Nanobody variants against a spore coat U domain-containing protein

A lysine on a strand of the target offered a positive charge at the edge of a site otherwise built from neighbouring strands and loops. The target was a spore coat U domain-containing protein from Gammaproteobacteria, and the binder was a 120-residue nanobody (VHH). Nothing was measured in the laboratory: the structures and the effects on binding were all computed.

Target sequence: MNGKRFVVLLSMFTGFLYGEQAQDVSEISIQIAQGCVLDNGSGGHAFGTINFGEHSNLLNGVNAISSIGNGSIGFRCSPNLSFRVELGNGQNATGSNRQLLNSTTNQLIPYQLFQDAARSLVWDSNNAVTGTANGKQKWLTIYGAISPQASTPSAGQYRDSVEVLLVF

Starting nanobody: EVQLVESGGGVVQPGGSLRLSCAASGFLFDKFKMSWVRQAPGKGPEWVSSIYDEGGITLYADSVKGRFTISRDNSKNTLYLQMNSLRPEDTALYYCAKEGSFLNGEVDYSSQGTLVTVSS

Predicted starting complex, target first:
């Protein structure tokens, strides 16, 4: 009667295999570096399109304004970091003169981009928006203008693409 | 409901300095870009300077760059314009303006302005 109790309890725990206490540590790390990033609010770098709209002529010129998702530039920099935001001249420029292209007819419409609502400060690589960061997302507005044109361009769609360069 | 009250204008000699203030109420001041606009006698409005809502980005007309400094104190709902090295051509009525104030030749003034006269 008593021998059965004895066998069950004693021998088997000697396989005291803590088993493979492979104490290995997956390294968890983070590095915080000073810098800036362009950010459209969804982790991307596409800021949308500034649209001058539809017009039958350009005799009086046209103005446009960017908005979030429609051409405004989003970015974030480390607090207290100085930054400079430059705009390229586009893909259809003659020198510093920006132009919208109708790819069907190869006709061009000159236009310009500005830093201010009064359109007094051209925005390009030589004339950049500068400032000091506070660590939060910032949105810059681009002000566009097509000057009055004596000749009416051919009907169609006119486009350009402009690079954004964030320097810090 | 939006109220903007300018002060600090006056008569000053060329080379002198003035500091304009604009007290704002009736809106969330810290959510808006602010501008200074001036109008000389017999002329249309001229944009002078703008500041983004956080104060870290400032813009200046070429005619005032290096002489004028825009600033804001969001805790006091106040906009400032420090004007140094004043010239006779700076003589104008100065307005502060909330975002979008000088767009397509339209001006959305919510203030009466403060007169700056620079004369010898």

Numbering ran sequentially along each chain, with no antibody scheme. In the starting model, the lysine, target Lys138, formed a salt bridge with binder Glu54. Binder Tyr52 lay against target Leu140 and hydrogen-bonded to the backbone of Thr141, a residue also bonded by binder Lys33. Binder Gly56 made a backbone hydrogen bond with target Thr132, and binder Ile57 rested on target Phe83. Binder Trp47, Leu59 and Phe102 covered parts of the target loop from Gln115 to Leu121. Each trial applied script-chosen mutations to the incumbent, the best design up to that point.

In trial 1, where Asn104Thr was made, the binder's predicted affinity slipped. Asn104 had only brushed target Asn63, and the threonine variant could not be placed reliably on the target. So faint a contact did not explain the loss, though a side chain branched close to the backbone may have restricted the shape of the binder loop. The starting design remained the incumbent.

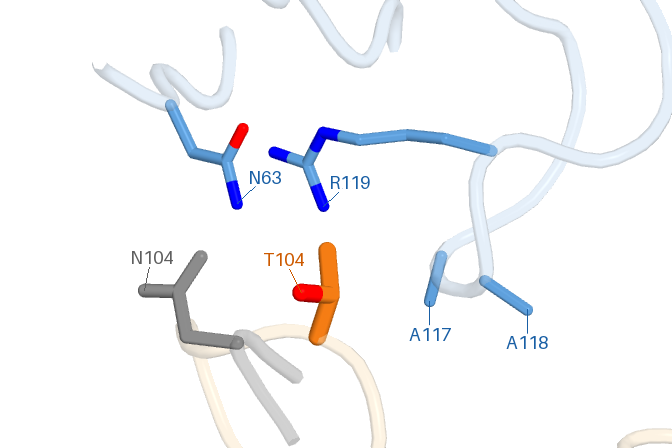
Asn104Thr laid onto the earlier pose, with the old side chain in gray, the new one in orange, and target Asn63, Ala117, Ala118 and Arg119 in blue. Here and below, any dashes link polar atoms that lie close in one sampled model; the text goes by what most predictions agree on, which may be fewer bonds.

Introducing Asn104Gly/Val107Phe in trial 2 increased the modelled affinity for the target. Val107 had made no lasting contact, whereas Phe107 settled on target Ala118, which binder Phe102 no longer covered. Gly104 only grazed target Asn63, Ile65 and Arg119. The ring plausibly reached a small nonpolar surface that valine could not, and glycine may have let the loop bend, but the two effects were not separated. Both mutations were carried forward.

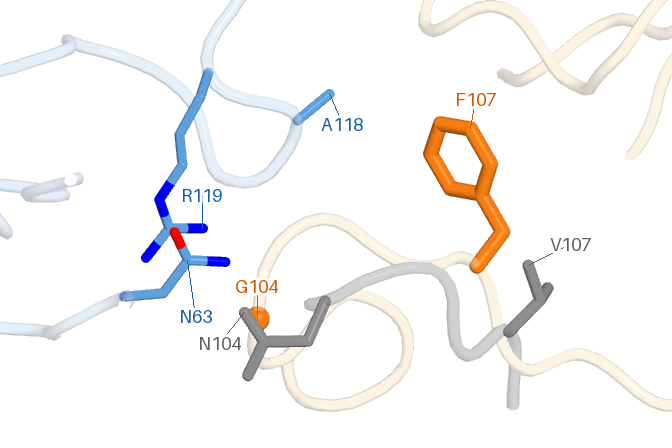
Asn104Gly/Val107Phe with target Asn63, Ala118 and Arg119.

The binder was changed by Tyr52Leu/Leu103Val in trial 3. What followed for predicted binding was severe impairment. In the incumbent, Tyr52 held target Leu140 and Thr141 while Leu103 leaned on target Ile65; the variant had no dependable pose. Leucine lacks both the flat ring and the hydroxyl of tyrosine, which made position 52 a reasonable suspect, although the pair was tested only together. Neither mutation was kept.

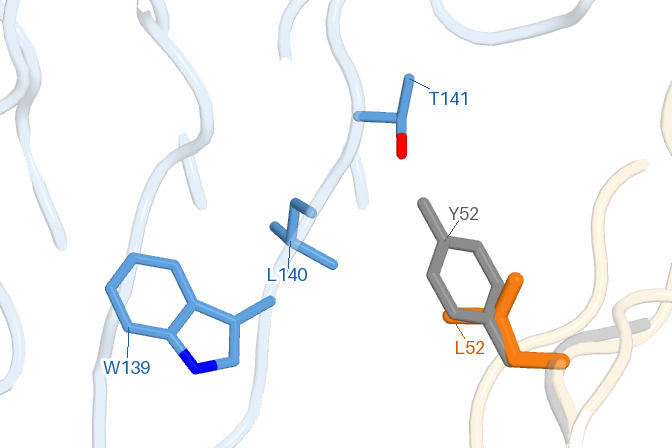
Tyr52Leu laid onto the earlier pose, beside target Trp139, Leu140 and Thr141.

Where Glu54Trp/Phe102Met was made, in trial 4, computed affinity fell steeply. Glu54 had paired with target Lys138, whereas Phe102 had no stable partner in this incumbent. The variant's position on the target was uncertain. Trading a carboxylate for a bulky neutral ring beside a lysine seemed the likelier cause, and the incumbent stood.

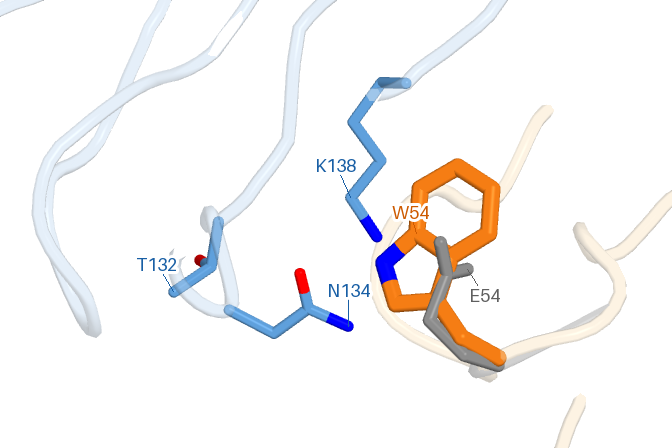
Glu54Trp laid onto the earlier pose, near target Thr132, Asn134 and Lys138.

Introducing Gly56Asp in trial 5 greatly increased the binder's predicted affinity. Glycine had offered a backbone hydrogen bond to target Thr132. Aspartate instead lay against target Lys138 and formed a salt bridge with it. Binder Asp53 also gained a salt bridge to that lysine, and binder Ile57 came to rest against it. A lysine carries its charge at the end of a hydrocarbon stem, so a cluster of acids with a nonpolar neighbour probably suited both parts. This variant became the incumbent.

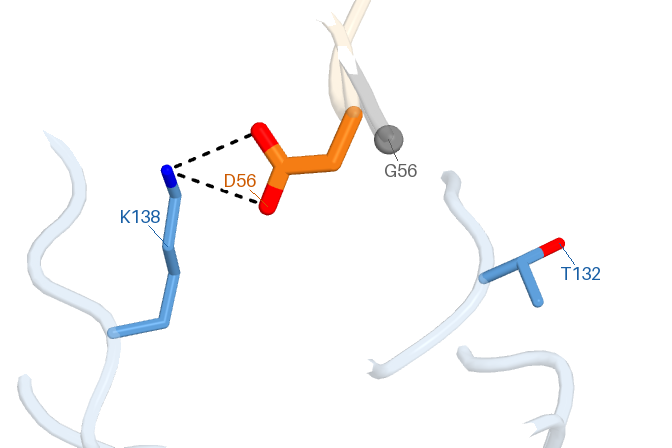
Gly56Asp with target Thr132 and Lys138.

In trial 6 the binder was changed by Leu103Val/Gly105Val, and the predicted result was enhanced binding. Leu103 had by then only skimmed target Ile65, but Val103 fitted against Asn63, Ala64 and Ile65 of that strand. Val105 gave up the faint contacts of glycine with target Ile65, Ala117 and Tyr143. Elsewhere, binder Lys33 gained a hydrogen bond to target Tyr143 as binder Glu99 stopped packing against it, binder Ile57 reached target Val129, and binder Glu106 met target Ile65. Such scattered changes suggested that the interface had resettled, with neither mutation separable as the cause. Both joined the incumbent.

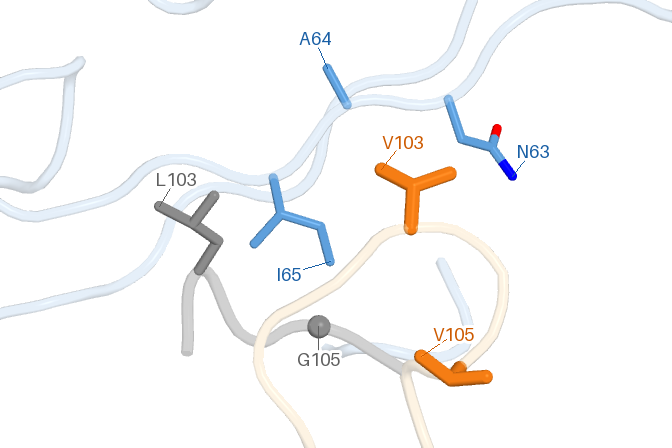
Leu103Val/Gly105Val with target Asn63, Ala64 and Ile65, the old binder laid onto the new pose.

Where trial 7 made Glu54Asn/Val103Phe, expected affinity dropped sharply. Glu54 had combined its salt bridge to target Lys138 with a hydrogen bond to target Asn134; neutral Asn54 managed only a hydrogen bond to the lysine. Phe103 lost the hold that valine had on target Asn63 to Ile65. The missing charge, an oversized ring or both could have been responsible, and the pair was discarded.

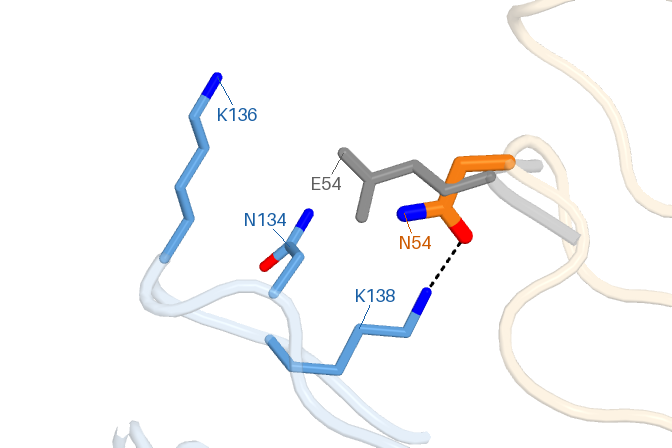
Glu54Asn with target Asn134, Lys136 and Lys138.

Introducing Phe102Met in trial 8 left predicted affinity essentially unchanged. Both side chains made only glancing contact with target Ile65, and a new contact between binder Glu99 and target Ala117 brought no clear benefit. The ring at position 102 appeared dispensable, which pointed further toward Glu54Trp as the cause of the loss in trial 4. The incumbent kept Phe102.

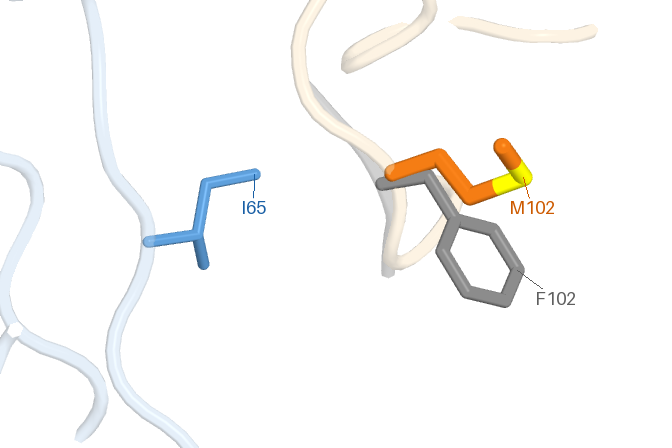
Phe102Met beside target Ile65.

Trial 9 changed the binder by Asp53Tyr/Glu54Thr. A large impairment of modelled binding followed. Both acids had formed salt bridges with target Lys138, with Glu54 also bonding to target Asn134, and no trustworthy pose emerged without them. Binder Asp56 apparently could not compensate, though the bulk of tyrosine might have mattered as well as the lost charge. The variant was set aside.

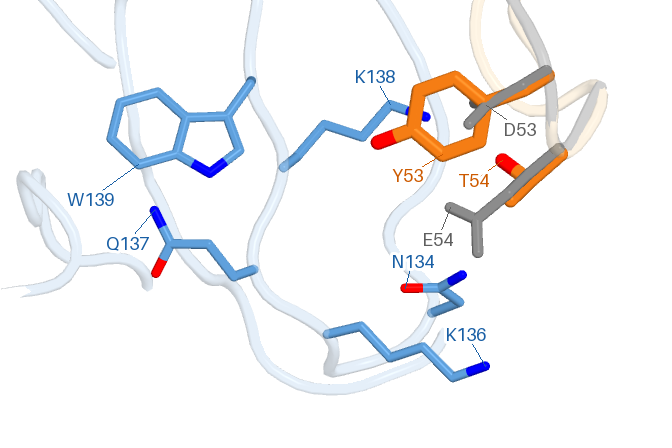
Asp53Tyr/Glu54Thr laid onto the earlier pose, with target Asn134, Lys136, Gln137, Lys138 and Trp139.

Where Val103Tyr was made, in trial 10, predicted affinity declined. Tyrosine left the valine's patch on target Asn63, Ala64 and Ile65 and lay against Ser66 and Ser67 farther along the chain. Binder Glu106 gained packing against target Arg119, but binder Lys33 lost its hydrogen bond to target Tyr143. Like phenylalanine before it, the ring seemed too large for the place valine occupied. Val103 was retained.

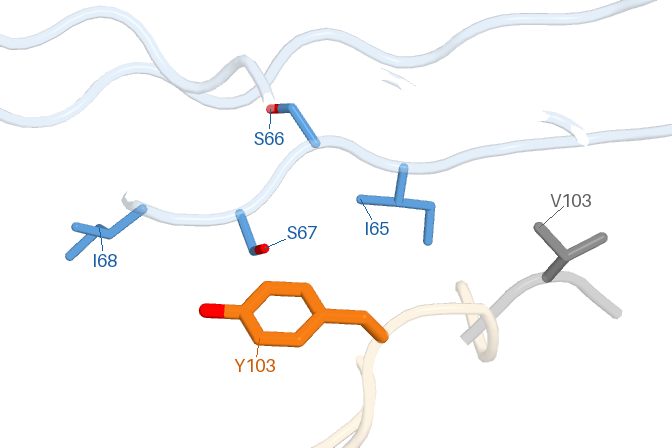
Val103Tyr with target Ile65, Ser66, Ser67 and Ile68, the old binder laid onto the new pose.

Introducing Asp53Thr/Phe107Ile in trial 11 greatly decreased computed affinity. Asp53 had paired with target Lys138 and Phe107 had covered target Ala117 and Ala118, but neither replacement kept a consistent contact. Binder Ile57 also came away from target Val129 and Lys138, and binder Val103 from target Asn63. Separate parts of the interface had loosened at once, so the loss could not be assigned to either mutation. The incumbent was unchanged.

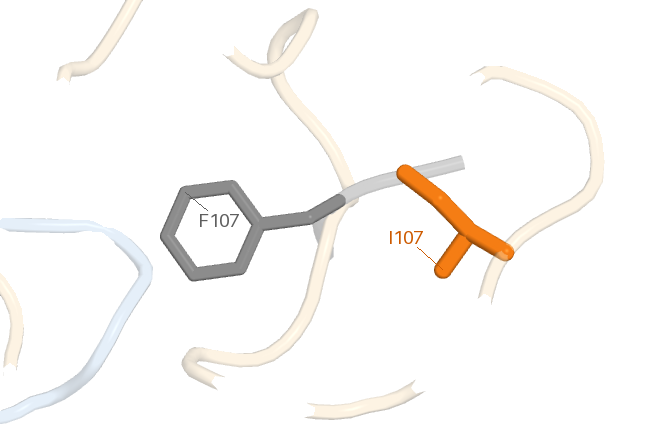
Phe107Ile with the old binder laid onto the new pose and no target residue near enough to draw.

The binder was changed by Tyr52Ser/Glu99Tyr in trial 12, and the prediction was much weaker binding. Tyr52 had engaged target Leu140 and Thr141, and Glu99 had hydrogen-bonded to target Tyr143. The variant could not be positioned with any certainty. Serine was probably too short to stand in for tyrosine despite its hydroxyl, while a ring at 99 may have crowded the interface. Neither was adopted.

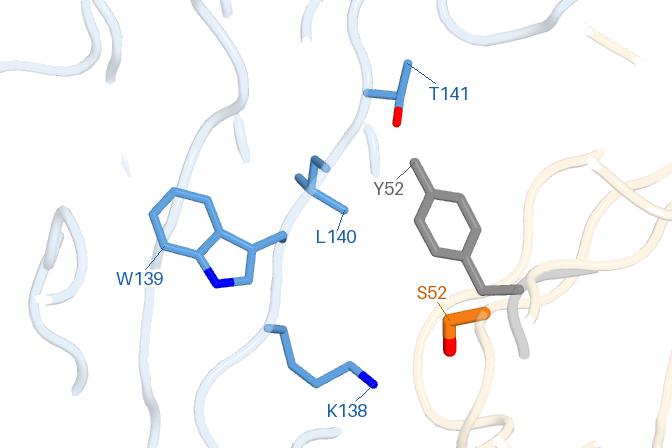
Tyr52Ser with target Lys138, Trp139, Leu140 and Thr141.

In trial 13, where Ser101Met was made, modelled affinity was roughly preserved. Serine and methionine alike scarcely reached target Ile65. The longer, more hydrophobic side chain presumably found no additional surface to bury, and Ser101 stayed.

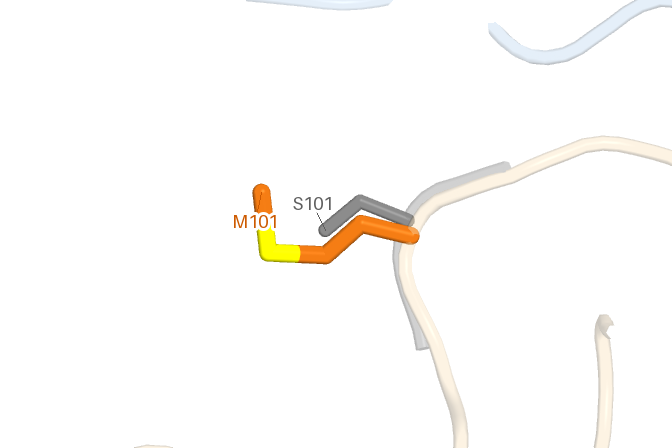
Ser101Met, with no target residue close enough to be shown.

Introducing Asp56Tyr in trial 14 sharply decreased predicted affinity. The mutation removed a carboxylate that had nestled against target Lys138 and paired with its charge, and it left no convincing bound arrangement. Aspartate had now outranked both glycine and tyrosine, suggesting that this position rewarded a compact acid rather than added bulk. The incumbent kept Asp56.

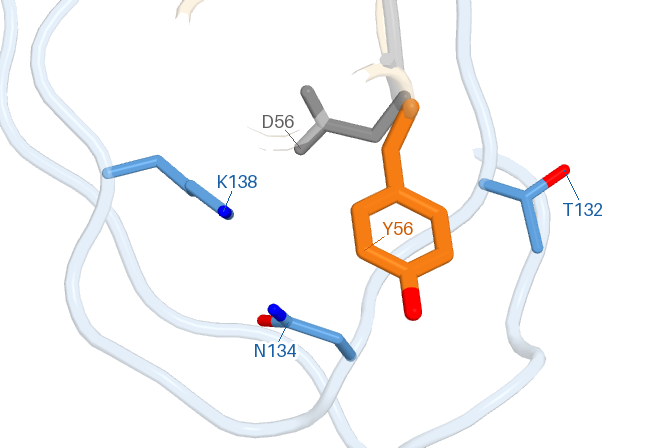
Asp56Tyr with target Thr132, Asn134 and Lys138.

Trial 15 changed the binder by Phe102Leu, with essentially no net effect on expected binding. Leucine, like phenylalanine, only grazed target Ile65, and binder Glu99 again picked up target Ala117. Aromatic, straight and branched nonpolar side chains had performed alike here, as would fit a position at the fringe of the interface. The incumbent was retained.

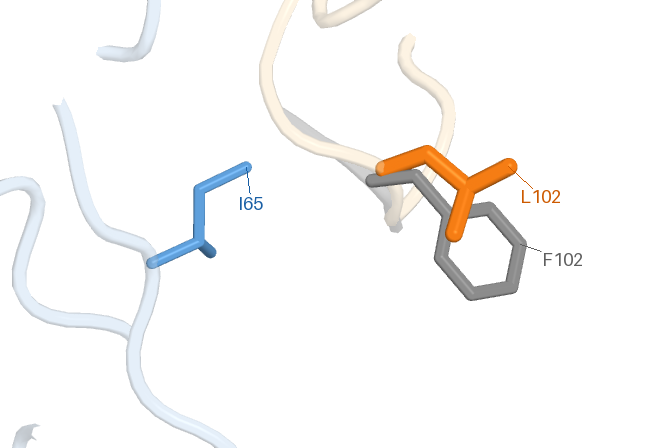
Phe102Leu beside target Ile65.

Where Phe102Pro/Phe107Val was made, in trial 16, predicted affinity plunged. Val107 lost the ring's contacts with target Ala117 and Ala118, while position 102 exchanged a light touch on target Ile65 for one on Arg119. Binder Lys33 lost its bond to target Tyr143, and binder Val103 withdrew from target Asn63 and Ala64, although binder Glu99 gained packing on target Ala117 and Tyr143. The result fitted a need for the ring at 107, but proline could also have distorted the loop. Both mutations were dropped.

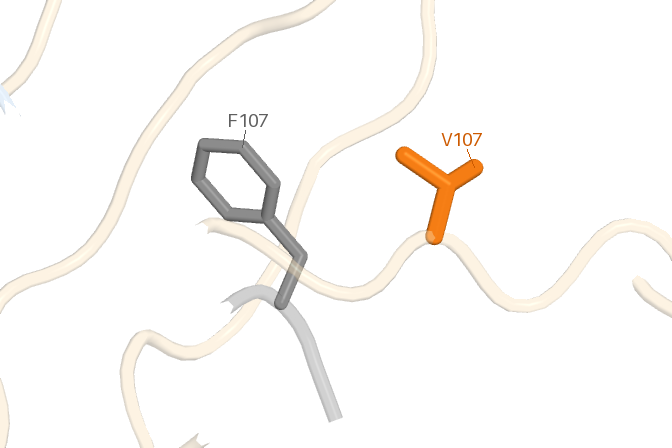
Phe107Val with the old binder laid onto the new pose and no target residue within drawing range.

Introducing Tyr52Pro/Glu106Leu in trial 17 greatly decreased modelled affinity. Glu106 had lain against target Ile65 and Ala117 and formed a salt bridge with target Arg119, which leucine could not do. Proline removed the tyrosine that met target Leu140 and Thr141, and may have strained the binder's backbone. With no reliable pose for the variant, these explanations could not be told apart. The incumbent stood.

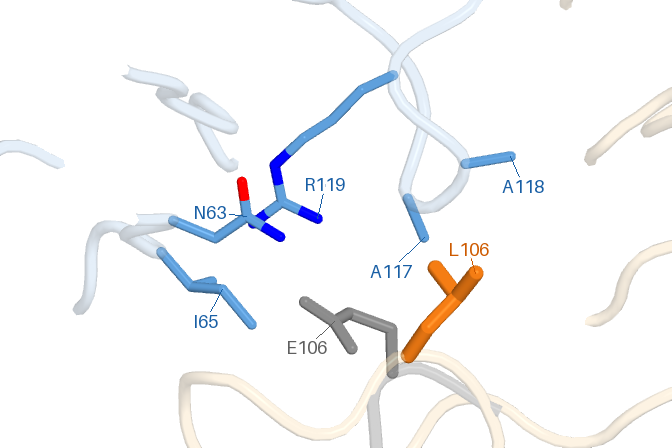
Glu106Leu laid onto the earlier pose, with target Asn63, Ile65, Ala117, Ala118 and Arg119.

The best design overall was that of trial 6, which carried Gly56Asp/Leu103Val/Asn104Gly/Gly105Val/Val107Phe relative to the start. It was predicted to bind far better than the starting nanobody, and its interface was modelled with confidence.

Final nanobody: EVQLVESGGGVVQPGGSLRLSCAASGFLFDKFKMSWVRQAPGKGPEWVSSIYDEGDITLYADSVKGRFTISRDNSKNTLYLQMNSLRPEDTALYYCAKEGSFVGVEFDYSSQGTLVTVSS

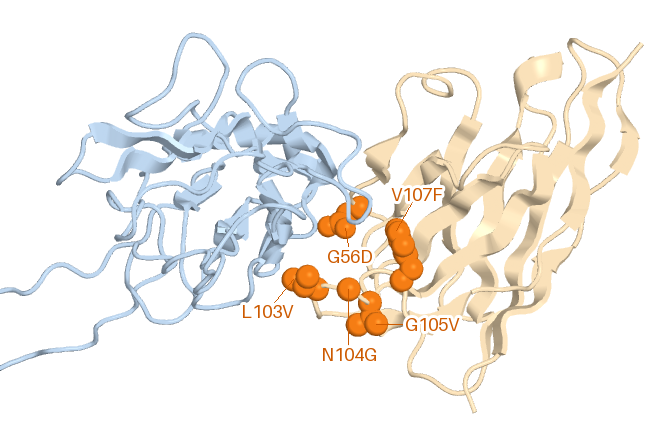
The whole final complex, with the target in pale blue, the binder in pale orange and the side chains that differ from the start as orange spheres.

The predictions favored, above all, a binder that surrounded target Lys138 with acids at positions 53, 54 and 56, with nonpolar Ile57 alongside. The evidence was most direct for Asp56, which was tested alone. They also favored a compact valine at 103 against target Asn63 to Ile65 and, on the evidence of paired mutations, phenylalanine at 107 over target Ala117 and Ala118 and tyrosine at 52 against target Leu140 and Thr141. Binder Trp47 and Leu59 covered the target loop, binder Lys33 and Glu99 bonded to target Tyr143, and binder Glu106 paired with target Arg119, though none of these was varied on its own.

The predictions disfavored neutral or bulky replacements within the acidic cluster, an aromatic ring at 103 and threonine at 104, as well as every variant that removed the ring at 52 or 107. Methionine at 101 and methionine or leucine at 102 were tolerated but offered no computed gain.